# Tuning a nanobody against cell division cycle protein 27 homolog

Target sequence, possibly a single domain of the protein: MATKEELYDQALTHFGNNELETAVTAFNMLVEQYPNDVDGHIGLGHAYERMGRYDDAIEAIKKAIEVDPNDPLNYTSLSMCYQRKGMIQEAEDAMAKSHQLQTGT

Starting nanobody: QVQLVESGGGVVQPGRSLRLSCAASGFTINDYLMGWYRQAPGKQRELVAYIGSGGDRTRYADSVKGRFTISRDNSKNTMYLQMNSLKPEDTAVYYCARLFGGGSSDVYWGQGTQVTVSS

Co-folded model of the target and the binder:
Amino acid sequence: MATKEELYDQALTHFGNNELETAVTAFNMLVEQYPNDVDGHIGLGHAYERMGRYDDAIEAIKKAIEVDPNDPLNYTSLSMCYQRKGMIQEAEDAMAKSHQLQTGT
Amino acid sequence: QVQLVESGGGVVQPGRSLRLSCAASGFTINDYLMGWYRQAPGKQRELVAYIGSGGDRTRYADSVKGRFTISRDNSKNTMYLQMNSLKPEDTAVYYCARLFGGGSSDVYWGQGTQVTVSS
Repeated sequence: MATKEELYDQALTHFGNNELETAVTAFNMLVEQYPNDVDGHIGLGHAYERMGRYDDAIEAIKKAIEVDPNDPLNYTSLSMCYQRKGMIQEAEDAMAKSHQLQTGT
Repeated sequence: QVQLVESGGGVVQPGRSLRLSCAASGFTINDYLMGWYRQAPGKQRELVAYIGSGGDRTRYADSVKGRFTISRDNSKNTMYLQMNSLKPEDTAVYYCARLFGGGSSDVYWGQGTQVTVSS
């Protein structure tokens, strides 16, 4: 049985080598077994974004935010996905939240 | 434009140490998941170590745990791999990579630096 770390390492190996469908499969296994692993949700979101599957990417990144709502970089990632979909207001709102968390305002 | 430049590779005897550096330009390394990969002759490129955005989360392949340490210096925009207790099976071209971050999912690679561990 693969550990959390083994699944993440497999997923990143595939992600780095541009084997995106395989990376998504590995990240999905990771988040199914470890649903509170923020890194798994973020990795899944970026893999979907590289595939152009922006709705799936947004869903994954929102789950990462549910797990860790205080990491500004997760909101920056969300903003990126909204921008790719042309959802400008949502992208601006997410970036504003990211900035708020970085500056404490 | 994004650039990653590795340095610090070389030929060393087993048991010795090397420190690899990856100087980054065109982006802020602290915003990205950064990694070291290696590729031995005839093998696929494999993940060695990575350091998460913000710098607080590090992970290592089982084959290097306890021997290698990944770190970054944000003031120099540079990532490092400290490689201790080197073994012949560590012989490979080592690549630094930008994996993903808040602003991008695009992967970038350095040119690679050769590490050879041989008697």

The site on cell division cycle protein 27 homolog is helical. Target residues Y8, L12, F15, I42, G43 and H46 form a largely nonpolar patch, accompanied by the acidic E5, D9, D39 and E49 and by a further surface around L73, S77 and M80. The nanobody meets it with its CDR loops and part of its framework. Residues are numbered sequentially along each chain, not by an antibody scheme, and every substitution is in the binder. All structures and binding effects described here are computed predictions, not measurements.

1. The first step is R59→Y/F100→D. In CDR2, R59 has no lasting contact, while F100 in CDR3 nestles among target L12, F15, I42, G43 and H46. The pair is predicted to be very harmful. No reliable bound arrangement emerges, plausibly because a carboxylate is costly to bury in a nonpolar pocket. The starting design remains the current lead.

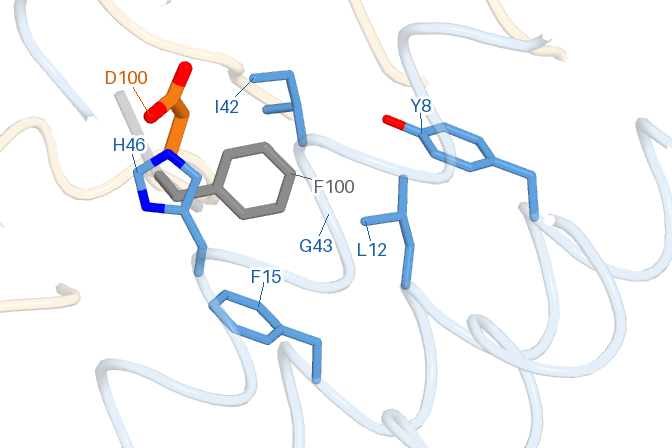
F100→D laid onto the earlier pose, with the old side chain gray, the new one orange, and target Y8, L12, F15, I42, G43 and H46 blue. Only one of the repeated predictions is pictured each time, with dashes for its possible hydrogen bonds; the text goes by what most predictions agree on, which may be fewer bonds.

2. F100→V/S104→L changes the same pocket residue and a CDR3 serine that grazes target H46 and M80. The modelled interaction gets much weaker. The binder cannot be placed with confidence, which suggests that being nonpolar is not enough: valine lacks the reach of a ring. The leucine may also contribute.

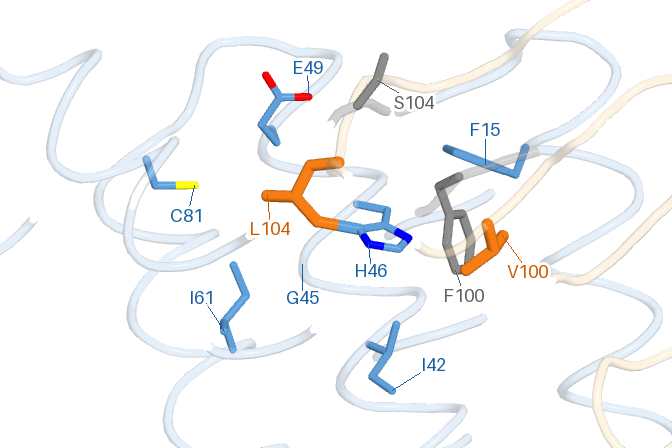
F100→V/S104→L, with target residues including F15, I42, H46 and E49.

3. R59→Y/L99→V/F100→S/S104→I revisits those positions and adds L99, a CDR3 residue resting against target L12 and F15. This variant is a far poorer predicted binder. Its placement is uncertain, but shrinking two adjacent nonpolar side chains probably uncovers much of the target's greasy patch.

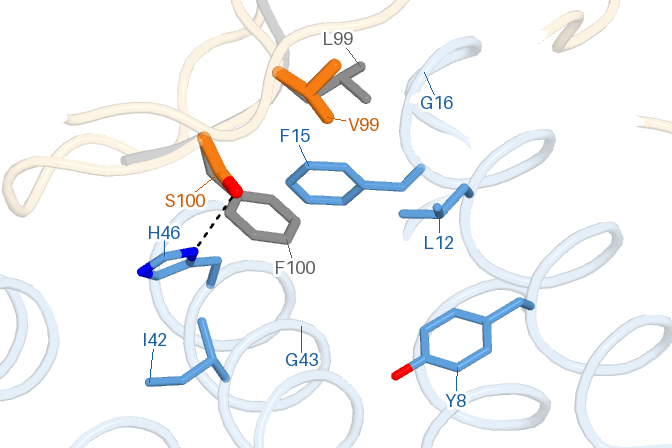
L99→V/F100→S, with target residues including L12, F15, I42 and H46.

4. R57→H/G101→D replaces a CDR2 arginine that forms a salt bridge with target D39 and a CDR3 glycine whose backbone hydrogen-bonds to target H46. It comes out behind in the prediction. D101 keeps the backbone bond, whereas H57 finds no steady partner. The lost charge pair is a likely cause, although neither substitution is tested alone.

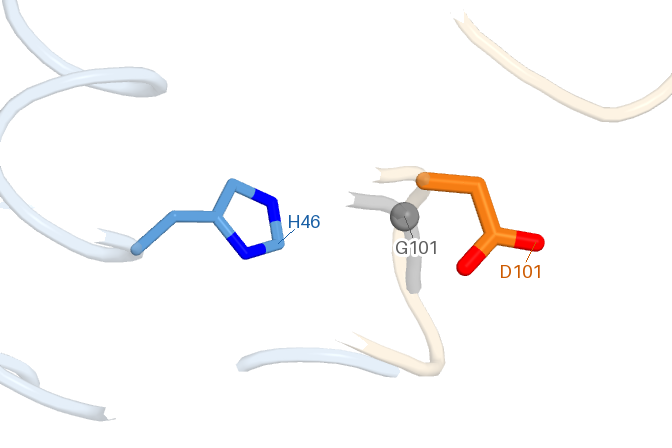
G101→D beside target H46.

5. In F100→L/S105→L, leucines replace the pocket ring and a CDR3 serine that hydrogen-bonds to target H46 and E49 and lies against target R50. Predicted binding becomes far weaker. No dependable complex is found. Leucine offers neither a flat aromatic face nor a hydroxyl, and either absence could matter.

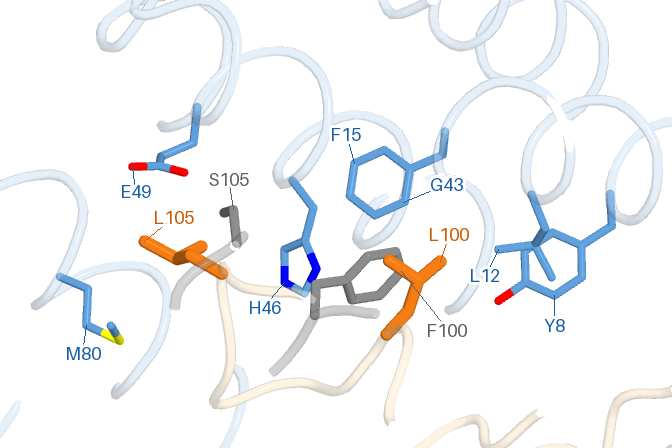
F100→L/S105→L, with target residues including L12, F15, H46 and E49.

6. R59→L/F100→I alters the unengaged arginine and the ring beside target F15 and H46. The variant falls far behind the current lead in the prediction. Its binding mode is unresolved, as with valine and leucine at position 100, adding to the suspicion that aliphatic side chains fit this pocket badly.

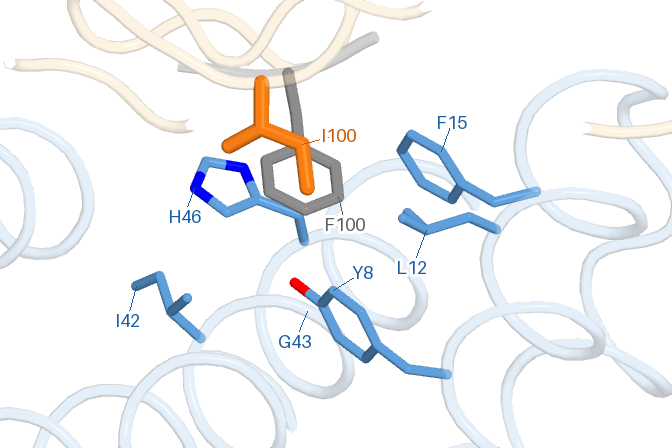
F100→I among target Y8, L12, F15, I42, G43 and H46.

7. Y50→L/G54→P/R57→S/F100→R reworks CDR2 along with the pocket residue. Y50 leans on target Y8 and L12 and hydrogen-bonds to target D9, G54 has no steady contact, and R57 pairs with target D39. The set is predicted to be severely harmful. With no trustworthy structure, a buried charge at position 100 is only one candidate cause, alongside lost CDR2 contacts and a proline-constrained loop.

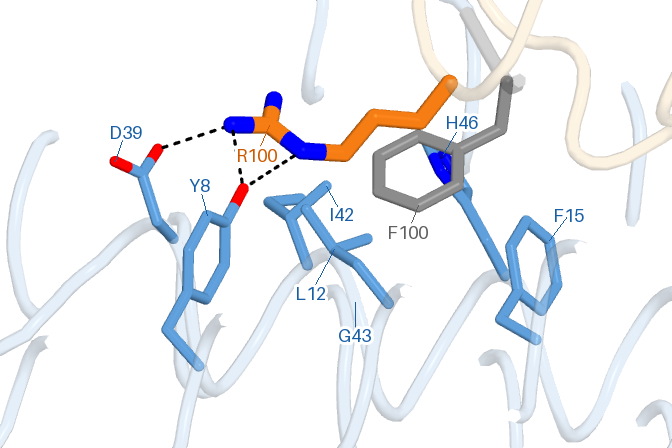
F100→R, with target residues including F15, D39, I42 and H46.

8. G102→S/G103→W/S104→L enlarges a stretch of CDR3. G102 shares a backbone-to-backbone hydrogen bond with target S77, G103 brushes target T76 and M80, and S104 skims target H46 and M80. The result is a much poorer predicted binder. W103 gains contacts with target H46, L73 and M80, and L104 with target H46, E49 and S77, but the binder shifts. The backbone bonds at positions 101 and 102 disappear, as does the contact of binder L47 with target L12. The added bulk seems to win local contacts at the expense of the overall fit.

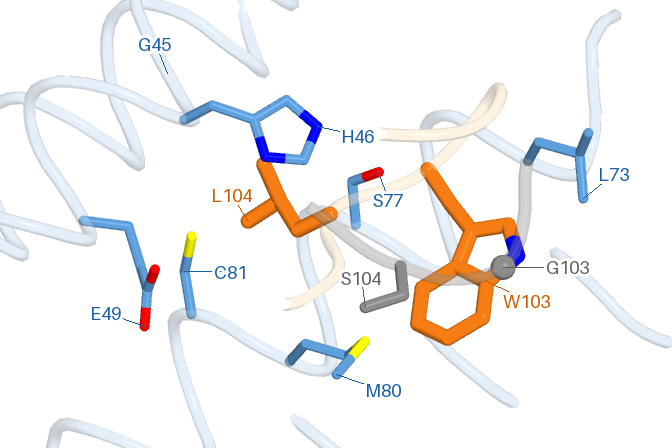
G103→W/S104→L, with the old binder laid onto the new pose near target H46, E49, L73, S77 and M80.

9. Next comes Y50→G/S53→F/R57→N/F100→H. S53 in CDR2 lightly meets target L73, while the other three engage target D9, D39 and the pocket, respectively. The modelled interaction gets weaker. F53 settles against target L73 and N57 hydrogen-bonds to target D39, but G50 loses contact, H100 reaches only target F15 and H46, and the backbone bonds of binder G101 and G102 are lost. Histidine's smaller, more polar ring may be only a partial stand-in for phenylalanine.

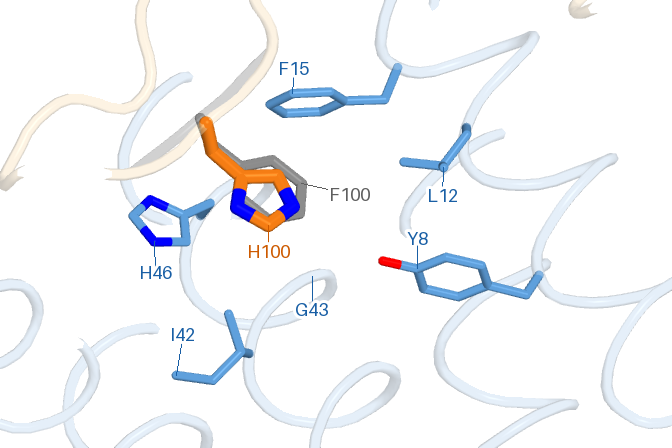
F100→H among target Y8, L12, F15, I42, G43 and H46.

10. Y50→L/F100→W replaces the tyrosine touching target Y8, D9 and L12 and enlarges the pocket ring. The pair is predicted to be harmless but brings no clear gain, so the current lead stays. W100 keeps the pocket contacts and also reaches target F27, while L50 retains only target Y8. The pocket appears to accept a larger aromatic, and a gain there could be offset by losses at position 50.

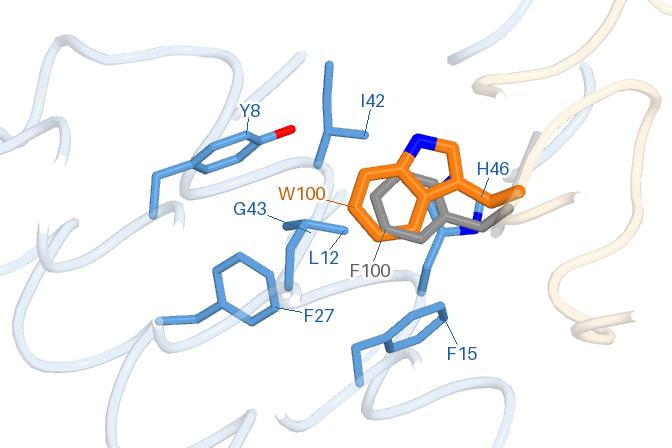
F100→W, with target residues including L12, F15, F27 and H46.

11. R59→Y/S104→H changes two peripheral residues, one without a steady partner and the other just reaching target H46 and M80. It comes out far behind in the prediction. No convincing complex forms in the model, and the sparse original contacts do not explain why.

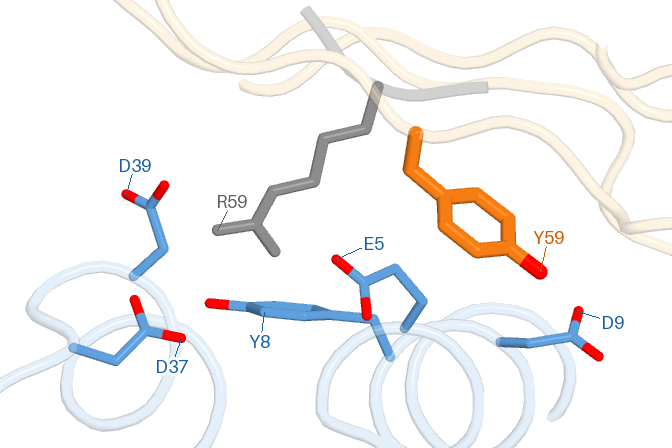
R59→Y, with target E5, Y8, D9, D37 and D39.

12. R57→A/V107→Y replaces the partner of target D39 and a CDR3 valine seated against target F15 and R50. The modelled interaction becomes much weaker. The binder's position is left in doubt. Loss of the salt bridge would agree with step 4, and the tyrosine may also crowd its neighbours.

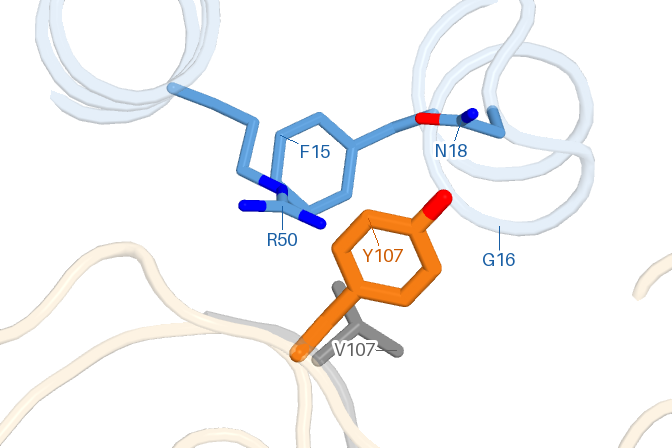
V107→Y, with target F15, G16, N18 and R50.

13. D31→L/F100→N/G101→N involves a CDR1 residue at the edge of target L73, the pocket ring, and the glycine bonded to target H46. These substitutions are predicted to be very harmful. Once again no reliable placement is found, consistent with a small polar side chain being ill suited to the pocket.

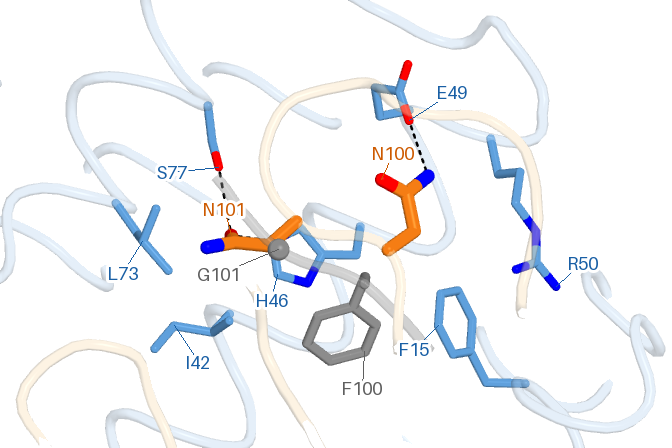
F100→N/G101→N, with target residues including F15, I42, H46 and S77.

14. Y50→R/F100→Y/G102→A changes the hydrogen-bond partner of target D9, the pocket ring, and the glycine bonded to target S77. The variant is a better predicted binder and becomes the current lead. R50 forms a salt bridge with target D9, and Y100 stays in the pocket while hydrogen-bonding to target Y8. A102 touches target L73 and T76 and adds backbone bonding to target S77. Framework residues Q44, L47 and W109 also gain hydrogen bonds, to target E19, T13 and G16 respectively. Any of these could contribute.

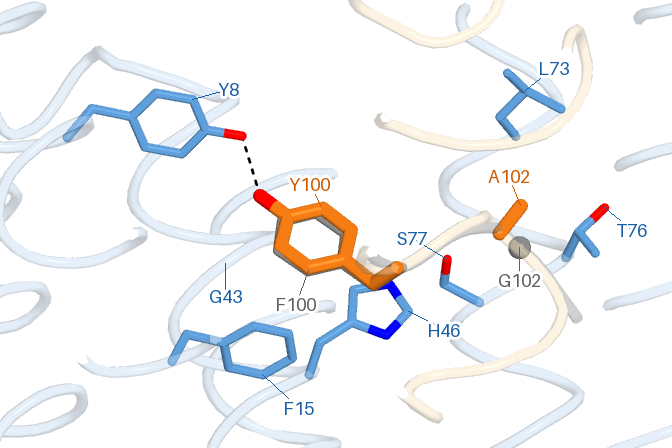
F100→Y/G102→A, with target residues including Y8, F15, L73, T76 and S77.

15. G52→F/Y100→F/A102→G/G103→D undoes two of those substitutions, removing the hydroxyl bonded to target Y8 and the methyl beside target L73 and T76. G52 in CDR2 has no steady contact, and G103 brushes target T76 and M80. The modelled interaction gets stronger, and this becomes the current lead. F52 lies against target Y8 and D39, G102 keeps the backbone bonding to target S77, and D103 remains marginal. New packing by F52 is a plausible explanation, though it is not isolated. Y100 and A102 appear dispensable here.

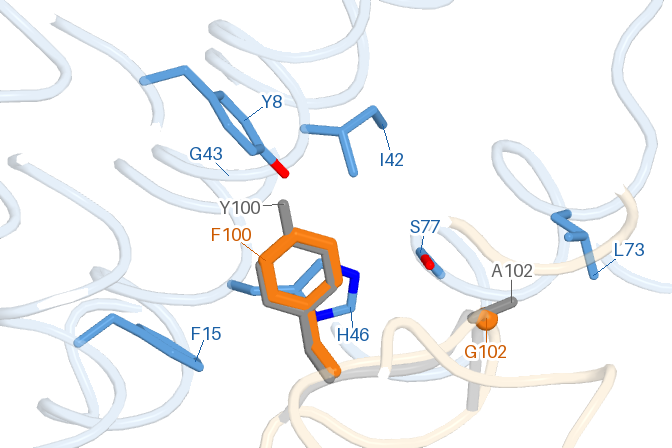
Y100→F/A102→G, with target residues including Y8, F15, H46, L73 and S77.

16. R50→Y/F52→R/D103→Q replaces the arginine paired with target D9, the new ring on target Y8 and D39, and the aspartate near target T76 and M80. It comes out behind in the prediction. R52 forms salt bridges with target D39 and D71, Y50 touches target Y8 and L12 without bonding to D9, and Q103 stays peripheral. The new charge pairs apparently do not repay the lost ring packing and the lost bridge to target D9.

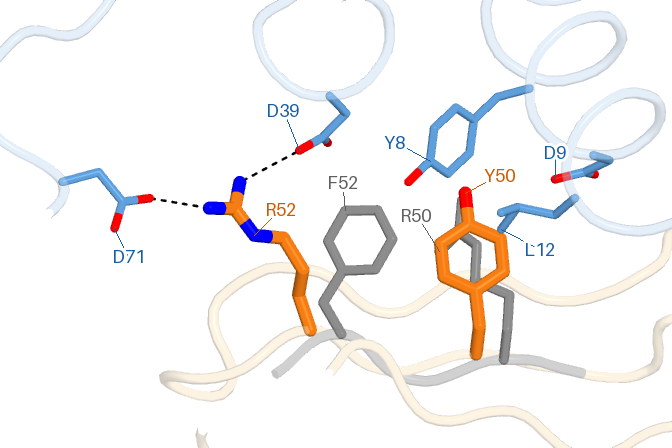
R50→Y/F52→R, with target Y8, D9, L12, D39 and D71.

17. R50→Q/L99→G/G101→Y/S105→Y alters residues whose target partners include D9, L12, H46 and E49, respectively. This is a far poorer predicted binder. No bound geometry can be trusted, but the set removes a charge pair and a nonpolar contact, and the tyrosines may not fit where CDR3 runs close to the helix.

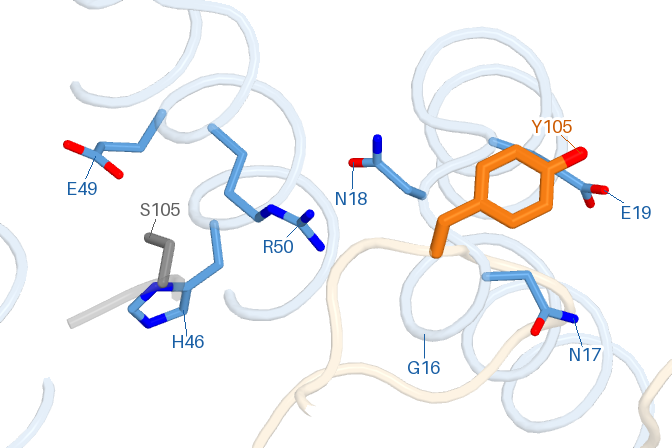
S105→Y laid onto the earlier pose, with target residues including G16, H46, E49 and R50.

18. R50→Y/R59→S replaces two arginines that, in the current lead, both form salt bridges with target D9. R50 also touches target Y8 and L12, and R59 now rests against target E5. The pair is predicted to be helpful and is kept. Y50 covers target Y8, D9 and L12 and hydrogen-bonds to D9, S59 hydrogen-bonds to target E5, and binder L47 gains contact with target T13. Close packing and neutral hydrogen bonds may serve better than two neighbouring positive charges. Since R50→Y also appears in step 16, its value probably depends on the residues around it.

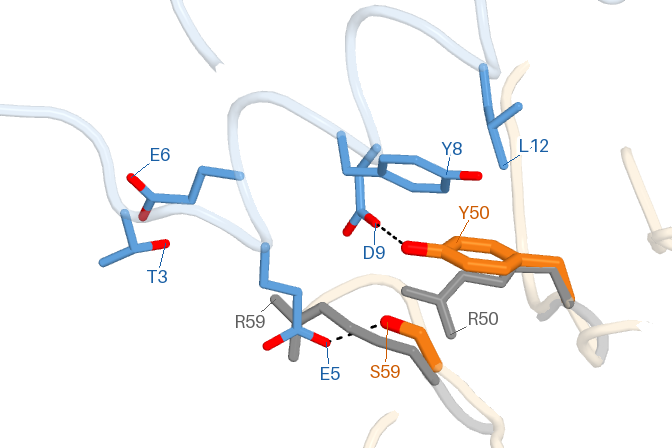
R50→Y/R59→S, with target T3, E5, E6, Y8, D9 and L12.

The best design overall comes from step 18. It differs from the start by G52→F/R59→S/G103→D and is a far better predicted binder, with a confidently modelled interface.

Final nanobody: QVQLVESGGGVVQPGRSLRLSCAASGFTINDYLMGWYRQAPGKQRELVAYIFSGGDRTSYADSVKGRFTISRDNSKNTMYLQMNSLKPEDTAVYYCARLFGGDSSDVYWGQGTQVTVSS

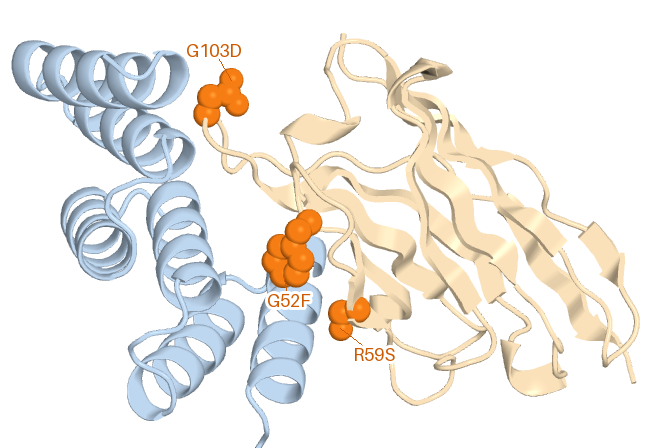
The whole final complex, with the target pale blue, the binder pale orange, and side chains that differ from the start as orange spheres.

Against this target, the predictions favor an aromatic ring at binder position 100, facing target F15, G43 and H46. Phenylalanine, tyrosine and tryptophan all occur in competitive designs. The histidine variant fares worse and every nonaromatic variant far worse, though always with other substitutions present. Around the ring, the favored designs keep nonpolar L99 and V107 by the target's L12 and F15 patch, a small hydroxyl side chain at 105 for target H46 and E49, and small residues at 101 and 102 whose backbones bond to target H46 and S77.

In CDR2, the preferred combination is aromatic Y50 and F52 around target Y8, positive R57 opposite target D39, and small polar S59 beside target E5. Framework Y37, R45, L47 and W109 complete the interface along target L12, T13, G16 and N17. The predictions argue against shrinking or charging the pocket residue, giving up the R57 salt bridge, or crowding the rest of CDR3 with bulky side chains, even when they make new contacts of their own.